How does a small protein hold on to a surface that is part oil and part charge? On the target here, Transport and Golgi organization protein 2 from Marinomonas, the site is a helix lying beside an exposed strand. Leucine, isoleucine and cysteine side chains sit among amides, carboxylates and open backbone groups, and a binder has to cover the former without depriving the latter of hydrogen bonds.

The target sequence: MCSVSWCINDHGYQIYFNRDEQKTRPVALPPKRLNFSGINVLMPIDPVGHGSWISTNDAGLSLCLLNNYQGKVPATPLISRGLLLSRLAKYTCLDEVGQALCNNTLSKFAPFILLAFDLSLCEQQESVRAFHWDGEALCINTMTSPVFSSAVALSQVSQYRYAAYQDLVVDETSQAARLAFHCHHHSAQHDKSVCLHREDAQTVSFTQVTVTQTEQHMSYVAGSPCDHLTPSSLANNRLTLSKQTTMSEAS

The starting design, a 69-residue minibinder: MKEIGNLIFFPFKDKIIVFDKKSGILYIIIKKGDKFIITSSSKKWTLIGIAESLEAAYRIIERHVEEYG

Co-folded model of the target and the binder:
Amino acid sequence: MCSVSWCINDHGYQIYFNRDEQKTRPVALPPKRLNFSGINVLMPIDPVGHGSWISTNDAGLSLCLLNNYQGKVPATPLISRGLLLSRLAKYTCLDEVGQALCNNTLSKFAPFILLAFDLSLCEQQESVRAFHWDGEALCINTMTSPVFSSAVALSQVSQYRYAAYQDLVVDETSQAARLAFHCHHHSAQHDKSVCLHREDAQTVSFTQVTVTQTEQHMSYVAGSPCDHLTPSSLANNRLTLSKQTTMSEAS
Amino acid sequence: MKEIGNLIFFPFKDKIIVFDKKSGILYIIIKKGDKFIITSSSKKWTLIGIAESLEAAYRIIERHVEEYG
Repeated sequence: MCSVSWCINDHGYQIYFNRDEQKTRPVALPPKRLNFSGINVLMPIDPVGHGSWISTNDAGLSLCLLNNYQGKVPATPLISRGLLLSRLAKYTCLDEVGQALCNNTLSKFAPFILLAFDLSLCEQQESVRAFHWDGEALCINTMTSPVFSSAVALSQVSQYRYAAYQDLVVDETSQAARLAFHCHHHSAQHDKSVCLHREDAQTVSFTQVTVTQTEQHMSYVAGSPCDHLTPSSLANNRLTLSKQTTMSEAS
Repeated sequence: MKEIGNLIFFPFKDKIIVFDKKSGILYIIIKKGDKFIITSSSKKWTLIGIAESLEAAYRIIERHVEEYG
């Protein structure tokens, strides 16, 4: 279960990601710097599936993985979808991700939506490439911000959250407005709010990715955004790739 | 050559070409190993999907027609 929003401008893009999970799931590991054949990657780690749901790399590629609860689960889903994201996180552009998916046996994965971002987005405005695996077919299209996934009442949850997005994100370029959206919680609508609070599940983390031509940042705030997301917590939990890449080349 | 609704199917040895009369969009289905690769003329021959059966390949085209036709 997730709520994802983003903005795209002439300098790059920013991604905002609420991860919702069962209260019984072990806490994720905060983002790490990884190197895959010379490509530096930032991603948090899900200790259960050993993969991730969000990544960014020093080539300017970012990936978001959402469950597609409305798809058909293949008879033998043997591989974590988060491990598929980890395999794809090292590529450098949208077309390479598409080609890599052609080389995978997708029937080994439960249904998903993969959102892919690269620096070519600055030319296209507002929509991003989406790969929809429904258990039988992978469909490739574009999607506009925001995107939601939910196992329960997706249509009603999406209508509520989209209305909140329209009310709060009046200026699509405002970081403050987007943070307010991802912190949004209404006690009367705790099961549909963007910052989710159900008896069995809640929003367990917030991630912001910022990508420009020269910098890639990932900020990871553990816990419910309505309680833990502040400008200070966002700044204090930021990792960057550009400094580490520059130091490596200089040595 | 078969016609189903607005779609015309041109089967060849190694591929199927599908033409949408309403939009003028062409689709190509190519078999590669166990997979079917579907491309569309709508954005200068872009990949629009991957299927593990021919029936799923047709569903990819039908969804694209609904979205872009």

Every structure here is predicted, and every change in binding comes from a computer model's assessment of those structures, with nothing measured. Each variant is built on the template, the best design so far, and compared with it. Mutations always refer to the binder.

What happens when aromatic rings enter the binder's strands, as in K35F/I50Y? Lys35 hydrogen-bonds to the backbone of target Cys102 and Asn104 and rests against Cys102. Ile50 lies against target Leu101, Cys102 and Leu138, and pairs its backbone with Leu138.

Prediction: Binding is predicted to weaken greatly, and the variant has no reliable placement on the target. Phenylalanine cannot supply lysine's side-chain hydrogen bonds, and tyrosine may be too large for the isoleucine's space. Either mutation could be responsible.

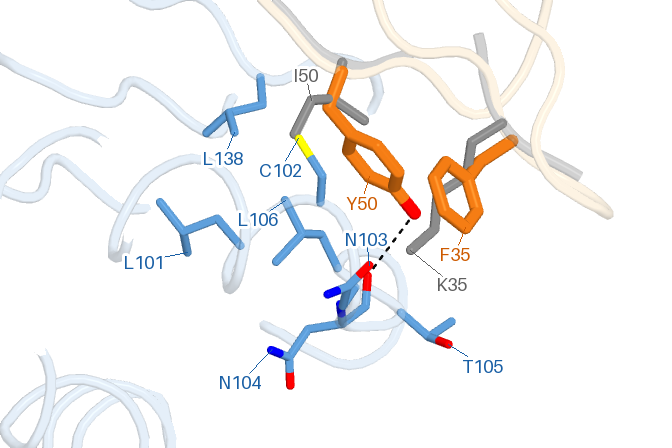
K35F/I50Y near target Leu101, Cys102, Asn104 and Leu138, with old side chains in gray, new ones in orange and target residues in blue. These views use one predicted model apiece and draw its polar contacts as dashes; the text goes by what most predictions agree on, which may be fewer bonds.

What does A56H do? Ala56, in the binder's helix, only grazes target Glu136 and Ala137.

Prediction: Predicted affinity falls steeply, and no trustworthy pose emerges. A light contact need not mean spare room: an imidazole ring probably cannot fit where the methyl group sits.

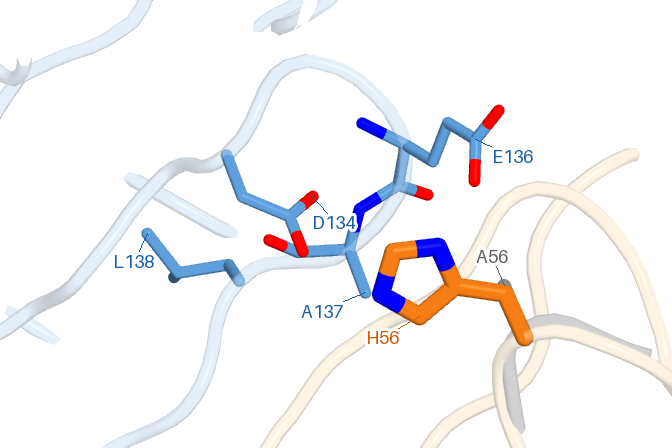
A56H, overlaid on the template's pose, near target Asp134, Glu136, Ala137 and Leu138.

How about G49V/R63H? Gly49, in the binder strand that runs along the target's, brushes target Leu138, Cys139 and Ile140. Arg63, in the binder's helix, forms a salt bridge with target Asp134 and leans on Cys139.

Prediction: This is expected to be a much weaker binder, with an uncertain position on the target. Valine may crowd the paired strands, while histidine is shorter than arginine and mostly uncharged. The two effects cannot be separated here.

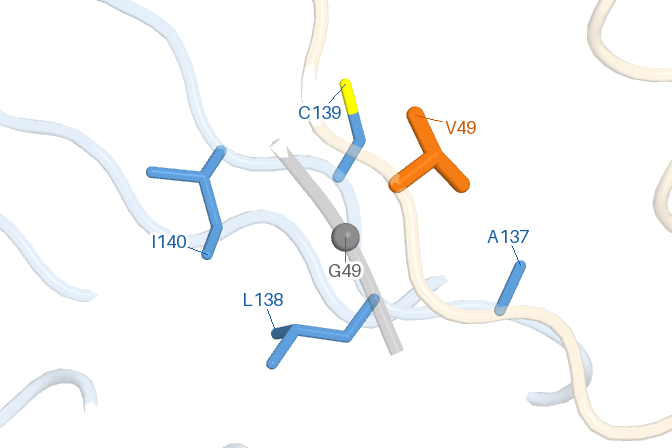
G49V beside target Ala137, Leu138, Cys139 and Ile140.

Does moving a side chain's branch point matter, as in I60L? Ile60, in the binder's helix, sits against target Ala137 and Cys139.

Prediction: The mutation is predicted to strengthen binding, and this variant becomes the template. Leu60 only skims target Ala137, Leu138 and Cys139. Binder Glu52 shifts, giving up its bond to the backbone of target Leu106 to meet Trp133 and Glu136 and pair backbones with the latter, while binder Ile50 loses side-chain contact with target Leu101 and Leu138. The binder seems to settle differently, although these contacts do not clearly explain the gain.

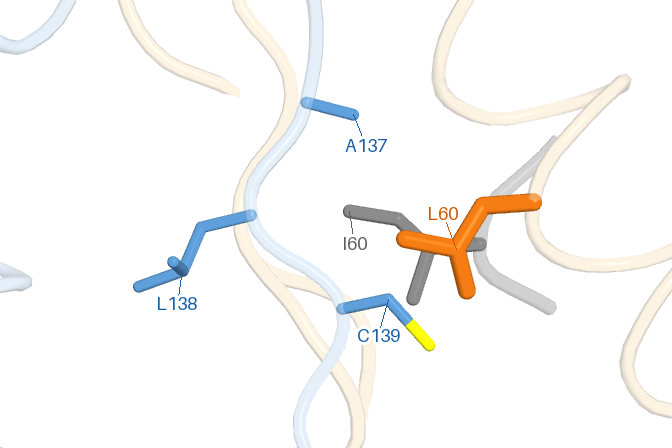
I60L beside target Ala137, Leu138 and Cys139.

What follows from shortening two side chains with K35N/L60V? Lys35 bonds to the backbone of target Cys102 and Asn104, and Leu60 makes its faint contacts with target Ala137, Leu138 and Cys139.

Prediction: Predicted affinity rises sharply, and both mutations pass into the new template. Asn35 keeps the same backbone partners, and Val60 nestles against target Cys139. Binder Lys32 gains a hydrogen bond to target Asn103, binder Ile37 meets target Cys102, and binder Leu47 meets target Gly98. Binder Glu52 leaves target Trp133 and Glu136. Shorter side chains may let the binder sit closer to the target's helix, but the credit belongs to the pair.

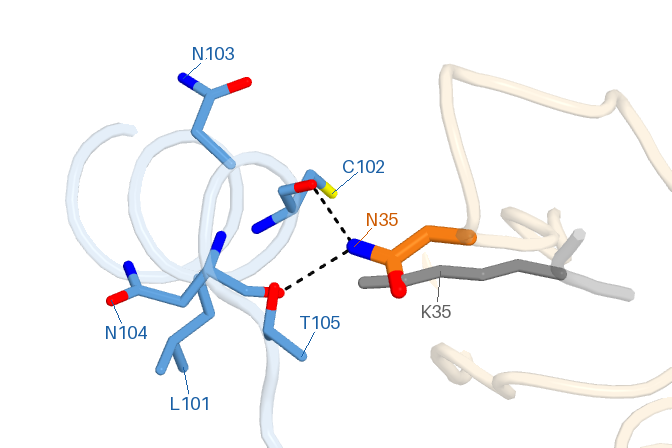
K35N beside target Cys102, Asn103 and Asn104.

What should we expect from I48Y/E52R? Ile48 pairs its backbone with target Ile140. Glu52, in a binder loop, hydrogen-bonds to the backbone of target Leu106 and Ser107 and also engages the Ser107 side chain.

Prediction: The pair is predicted to destabilize the complex severely. Tyr48 loses the pairing and makes only glancing contact with the target strand. Arg52 lies against target Ser107, Trp133 and Glu136 and pairs backbones with Glu136, while binder Trp45 reaches target Gln99. These new contacts apparently do not replace the lost strand pairing and glutamate hydrogen bonds, though the share of each mutation is unknown.

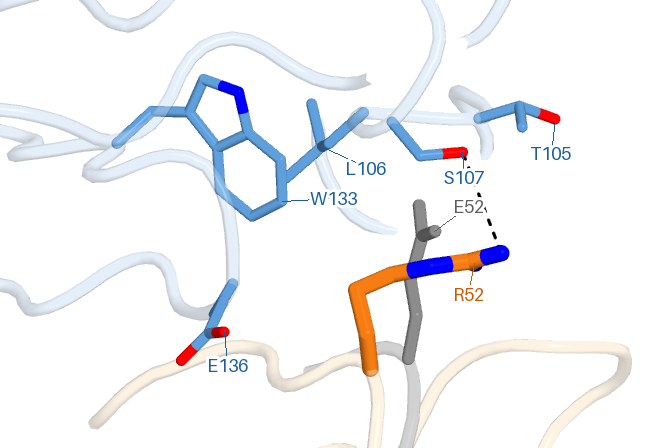
E52R near target Leu106, Ser107, Trp133 and Glu136.

How does the binder's helix respond to R63K/E67R? In this template, Arg63 rests on target Cys139 without a salt bridge, and Glu67 hardly reaches target Asn141.

Prediction: Predicted affinity is about the same, so the template stays. Lys63 forms a salt bridge with target Asp134, and Arg67 lies along target Asn141 and bonds to the backbone of Thr142. Such polar contacts at the rim may only repay the cost of displacing water and ordering long side chains.

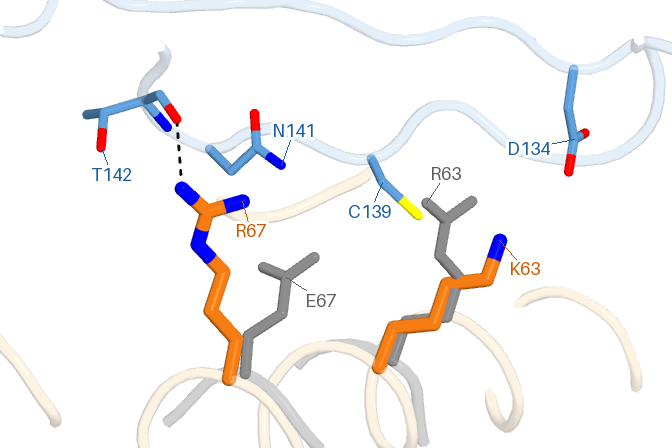
R63K/E67R near target Asp134, Cys139, Asn141 and Thr142.

What does E67R do alone? It replaces the same glutamate, with its marginal contact to target Asn141.

Prediction: The variant is expected to bind about as well as the template and is not carried forward. Arg67 again meets target Asn141 and the Thr142 backbone. With this mutation neutral by itself, the previous result is unlikely to hide a large gain cancelled by a large loss.

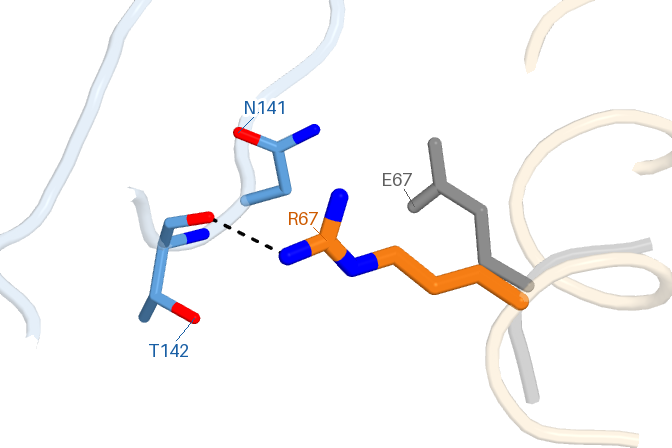
E67R beside target Asn141 and Thr142.

What if a charge goes into the binder's strand, with I50R? Ile50 now sits among target Leu101, Cys102, Leu106 and Leu138, its backbone paired with Leu138.

Prediction: Predicted affinity drops far below the template's. Arg50 keeps the pairing, touches target Cys102 and Leu106, and bonds to the backbone of Asn104, but loses side-chain contact with Leu101 and Leu138. Binder Lys32 and Asn35 lose their hydrogen bonds to the target, although binder Glu52 gains a backbone bond to target Glu136. Arginine probably brings charge into a nonpolar hollow and displaces Asn35 from its partners.

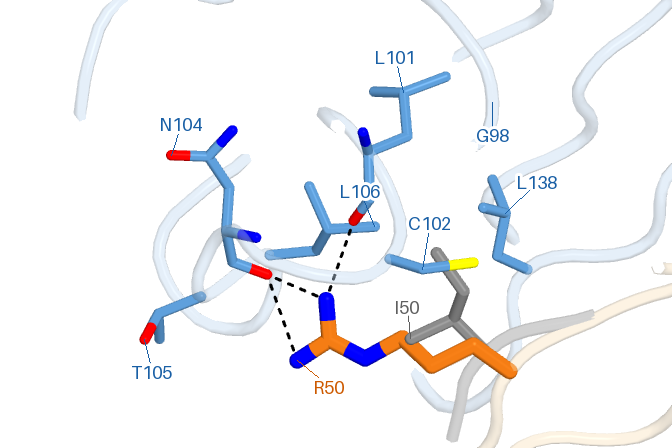
I50R among target Leu101, Cys102, Asn104, Leu106 and Leu138.

And what of an acid in the binder's helix, V60E? Val60 lies against target Cys139.

Prediction: The mutation is predicted to weaken binding drastically, leaving no dependable pose. Isoleucine, leucine and valine all allow a modelled complex, so the likely trouble is burying a carboxylate against a nonpolar patch, with target Asp134 and Glu136 not far away.

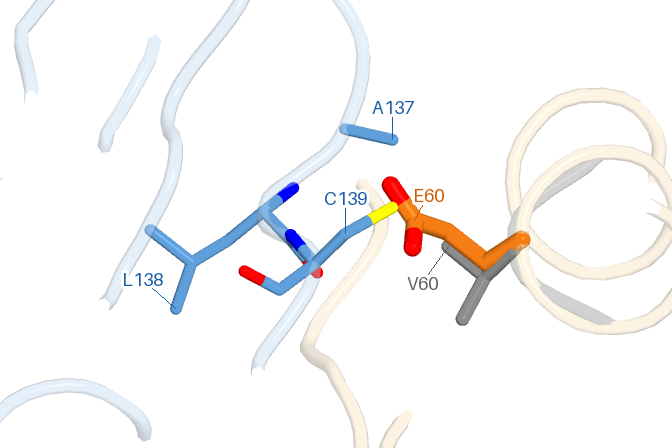
V60E, overlaid on the template's pose, near target Ala137, Leu138 and Cys139.

Where does N6D/R63K lead? Asn6, in a binder loop, has no consistent contact with the target, and Arg63 leans on target Cys139.

Prediction: Predicted affinity holds roughly level, and neither mutation is kept. Asp6 stays clear of the target, while Lys63 again bridges to target Asp134. Trading the Cys139 contact for this salt bridge appears to be an even exchange.

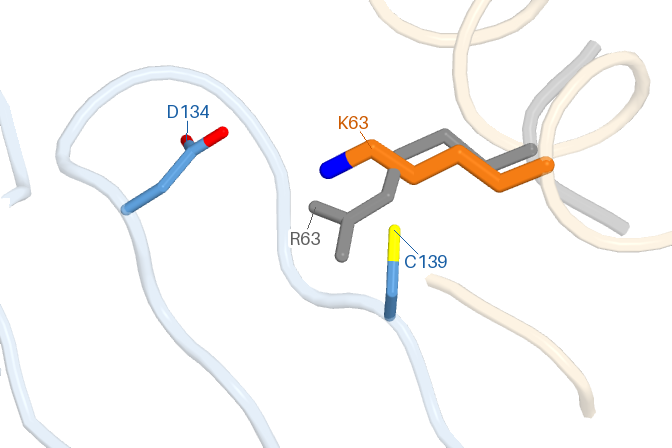
R63K near target Asp134 and Cys139.

What comes of exchanging an aliphatic side chain for an aromatic one, in L47Y? Leu47, on the binder's pairing strand, fits against target Gly98, Cys102 and Ile140.

Prediction: A far weaker binder is expected, and the model cannot place it with confidence. Target Gly98 has no side chain, so leucine can approach the helix closely. A longer, rigid ring with a polar tip probably cannot use that shallow space.

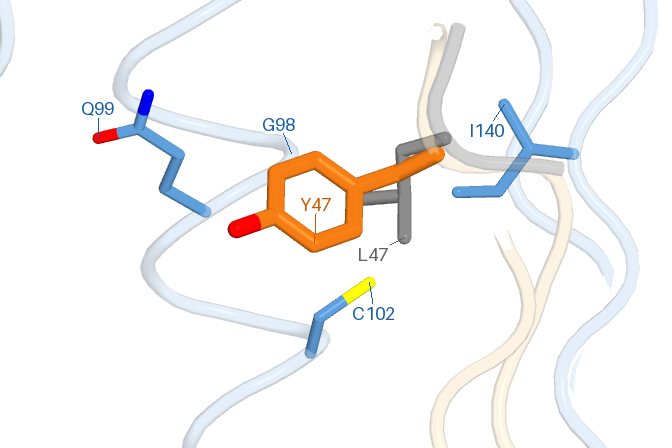
L47Y near target Gly98, Gln99, Cys102 and Ile140.

What is the effect of I50A/E67R? Ile50 contacts target Leu101, Cys102, Leu106 and Leu138, while Glu67 just reaches target Asn141.

Prediction: The complex is predicted to be about as stable as before, and the template stands. Ala50 still touches target Cys102 and Leu138 and keeps the backbone pairing. Arg67 makes its familiar contacts, and binder Lys32 loses its bond to target Asn103. Since E67R is neutral alone, alanine seems tolerated, suggesting that position 50 accepts lost bulk more readily than added bulk or charge.

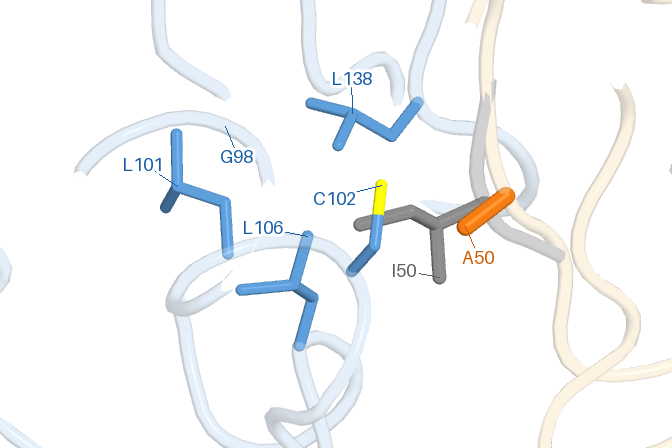
I50A among target Leu101, Cys102, Leu106 and Leu138.

What about Y68R, at the end of the binder's helix? Tyr68 lightly brushes target Asn141 and Thr142.

Prediction: Predicted affinity is essentially unchanged, and the mutation is left behind. Arg68 makes no lasting contact with the target, so this position probably contributes little.

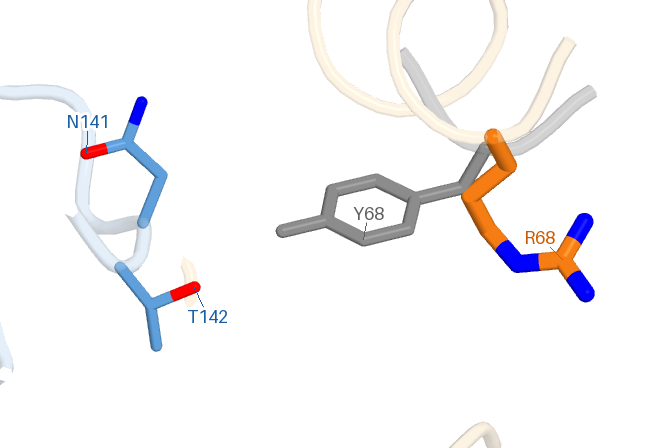
Y68R near target Asn141 and Thr142.

How does the interface take E52D/R63E? Glu52 bonds to target Ser107 and the Leu106 backbone, and Arg63 rests on target Cys139.

Prediction: Together the mutations are predicted to destabilize the complex greatly. Asp52 abandons target Leu106 and Ser107 for Glu136, and Glu63 scarcely meets target Cys139. Binder Ala56 gains contact with target Glu136, and binder Arg59 bridges to target Asp134. Aspartate may be too short for glutamate's bonds, and Glu63 may be repelled by target Asp134, but neither mutation is tested alone.

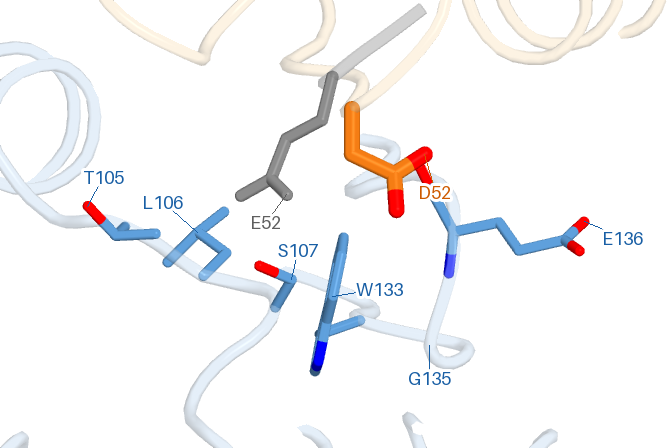
E52D near target Leu106, Ser107, Trp133 and Glu136.

The best design overall comes from the K35N/L60V variant and differs from the start by K35N/I60V. It is expected to be a much stronger binder than the starting design, and its interface is modelled with confidence.

Its sequence: MKEIGNLIFFPFKDKIIVFDKKSGILYIIIKKGDNFIITSSSKKWTLIGIAESLEAAYRVIERHVEEYG

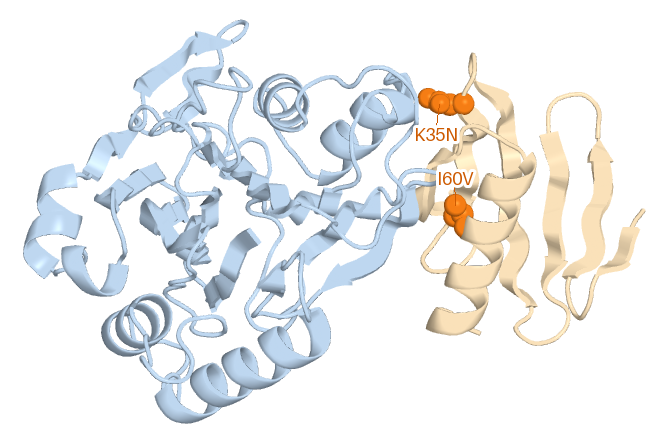
The whole final complex, with the target in pale blue, the binder in pale orange and the side chains that differ from the start as orange spheres.

So what does this target want? The predictions favor a binder strand whose backbone, at positions 48 and 50, pairs with target Ile140 and Leu138. They favor aliphatic side chains at binder positions 37, 47 and 50 to cover the patch around target Cys102, with alanine apparently sufficient at 50, and a compact nonpolar residue such as Val60 over target Cys139. Around this core, binder Asn35 bonds to the backbone of target Cys102 and Asn104, binder Glu52 holds target Leu106 and Ser107, and binder Arg59 bridges to target Glu136. Binder position 63 accepts arginine or lysine, and the changes tried at 67 and 68 make little predicted difference.

The predictions disfavor tyrosine at 47, histidine at 56, arginine at 50 and glutamate at 60. Replacing Glu52, or enlarging residues 35, 48 or 49, also looks risky, though that evidence comes only from paired mutations. Overall they favor a close fit of modest side chains over added bulk, buried charge or extra polar contacts at the rim.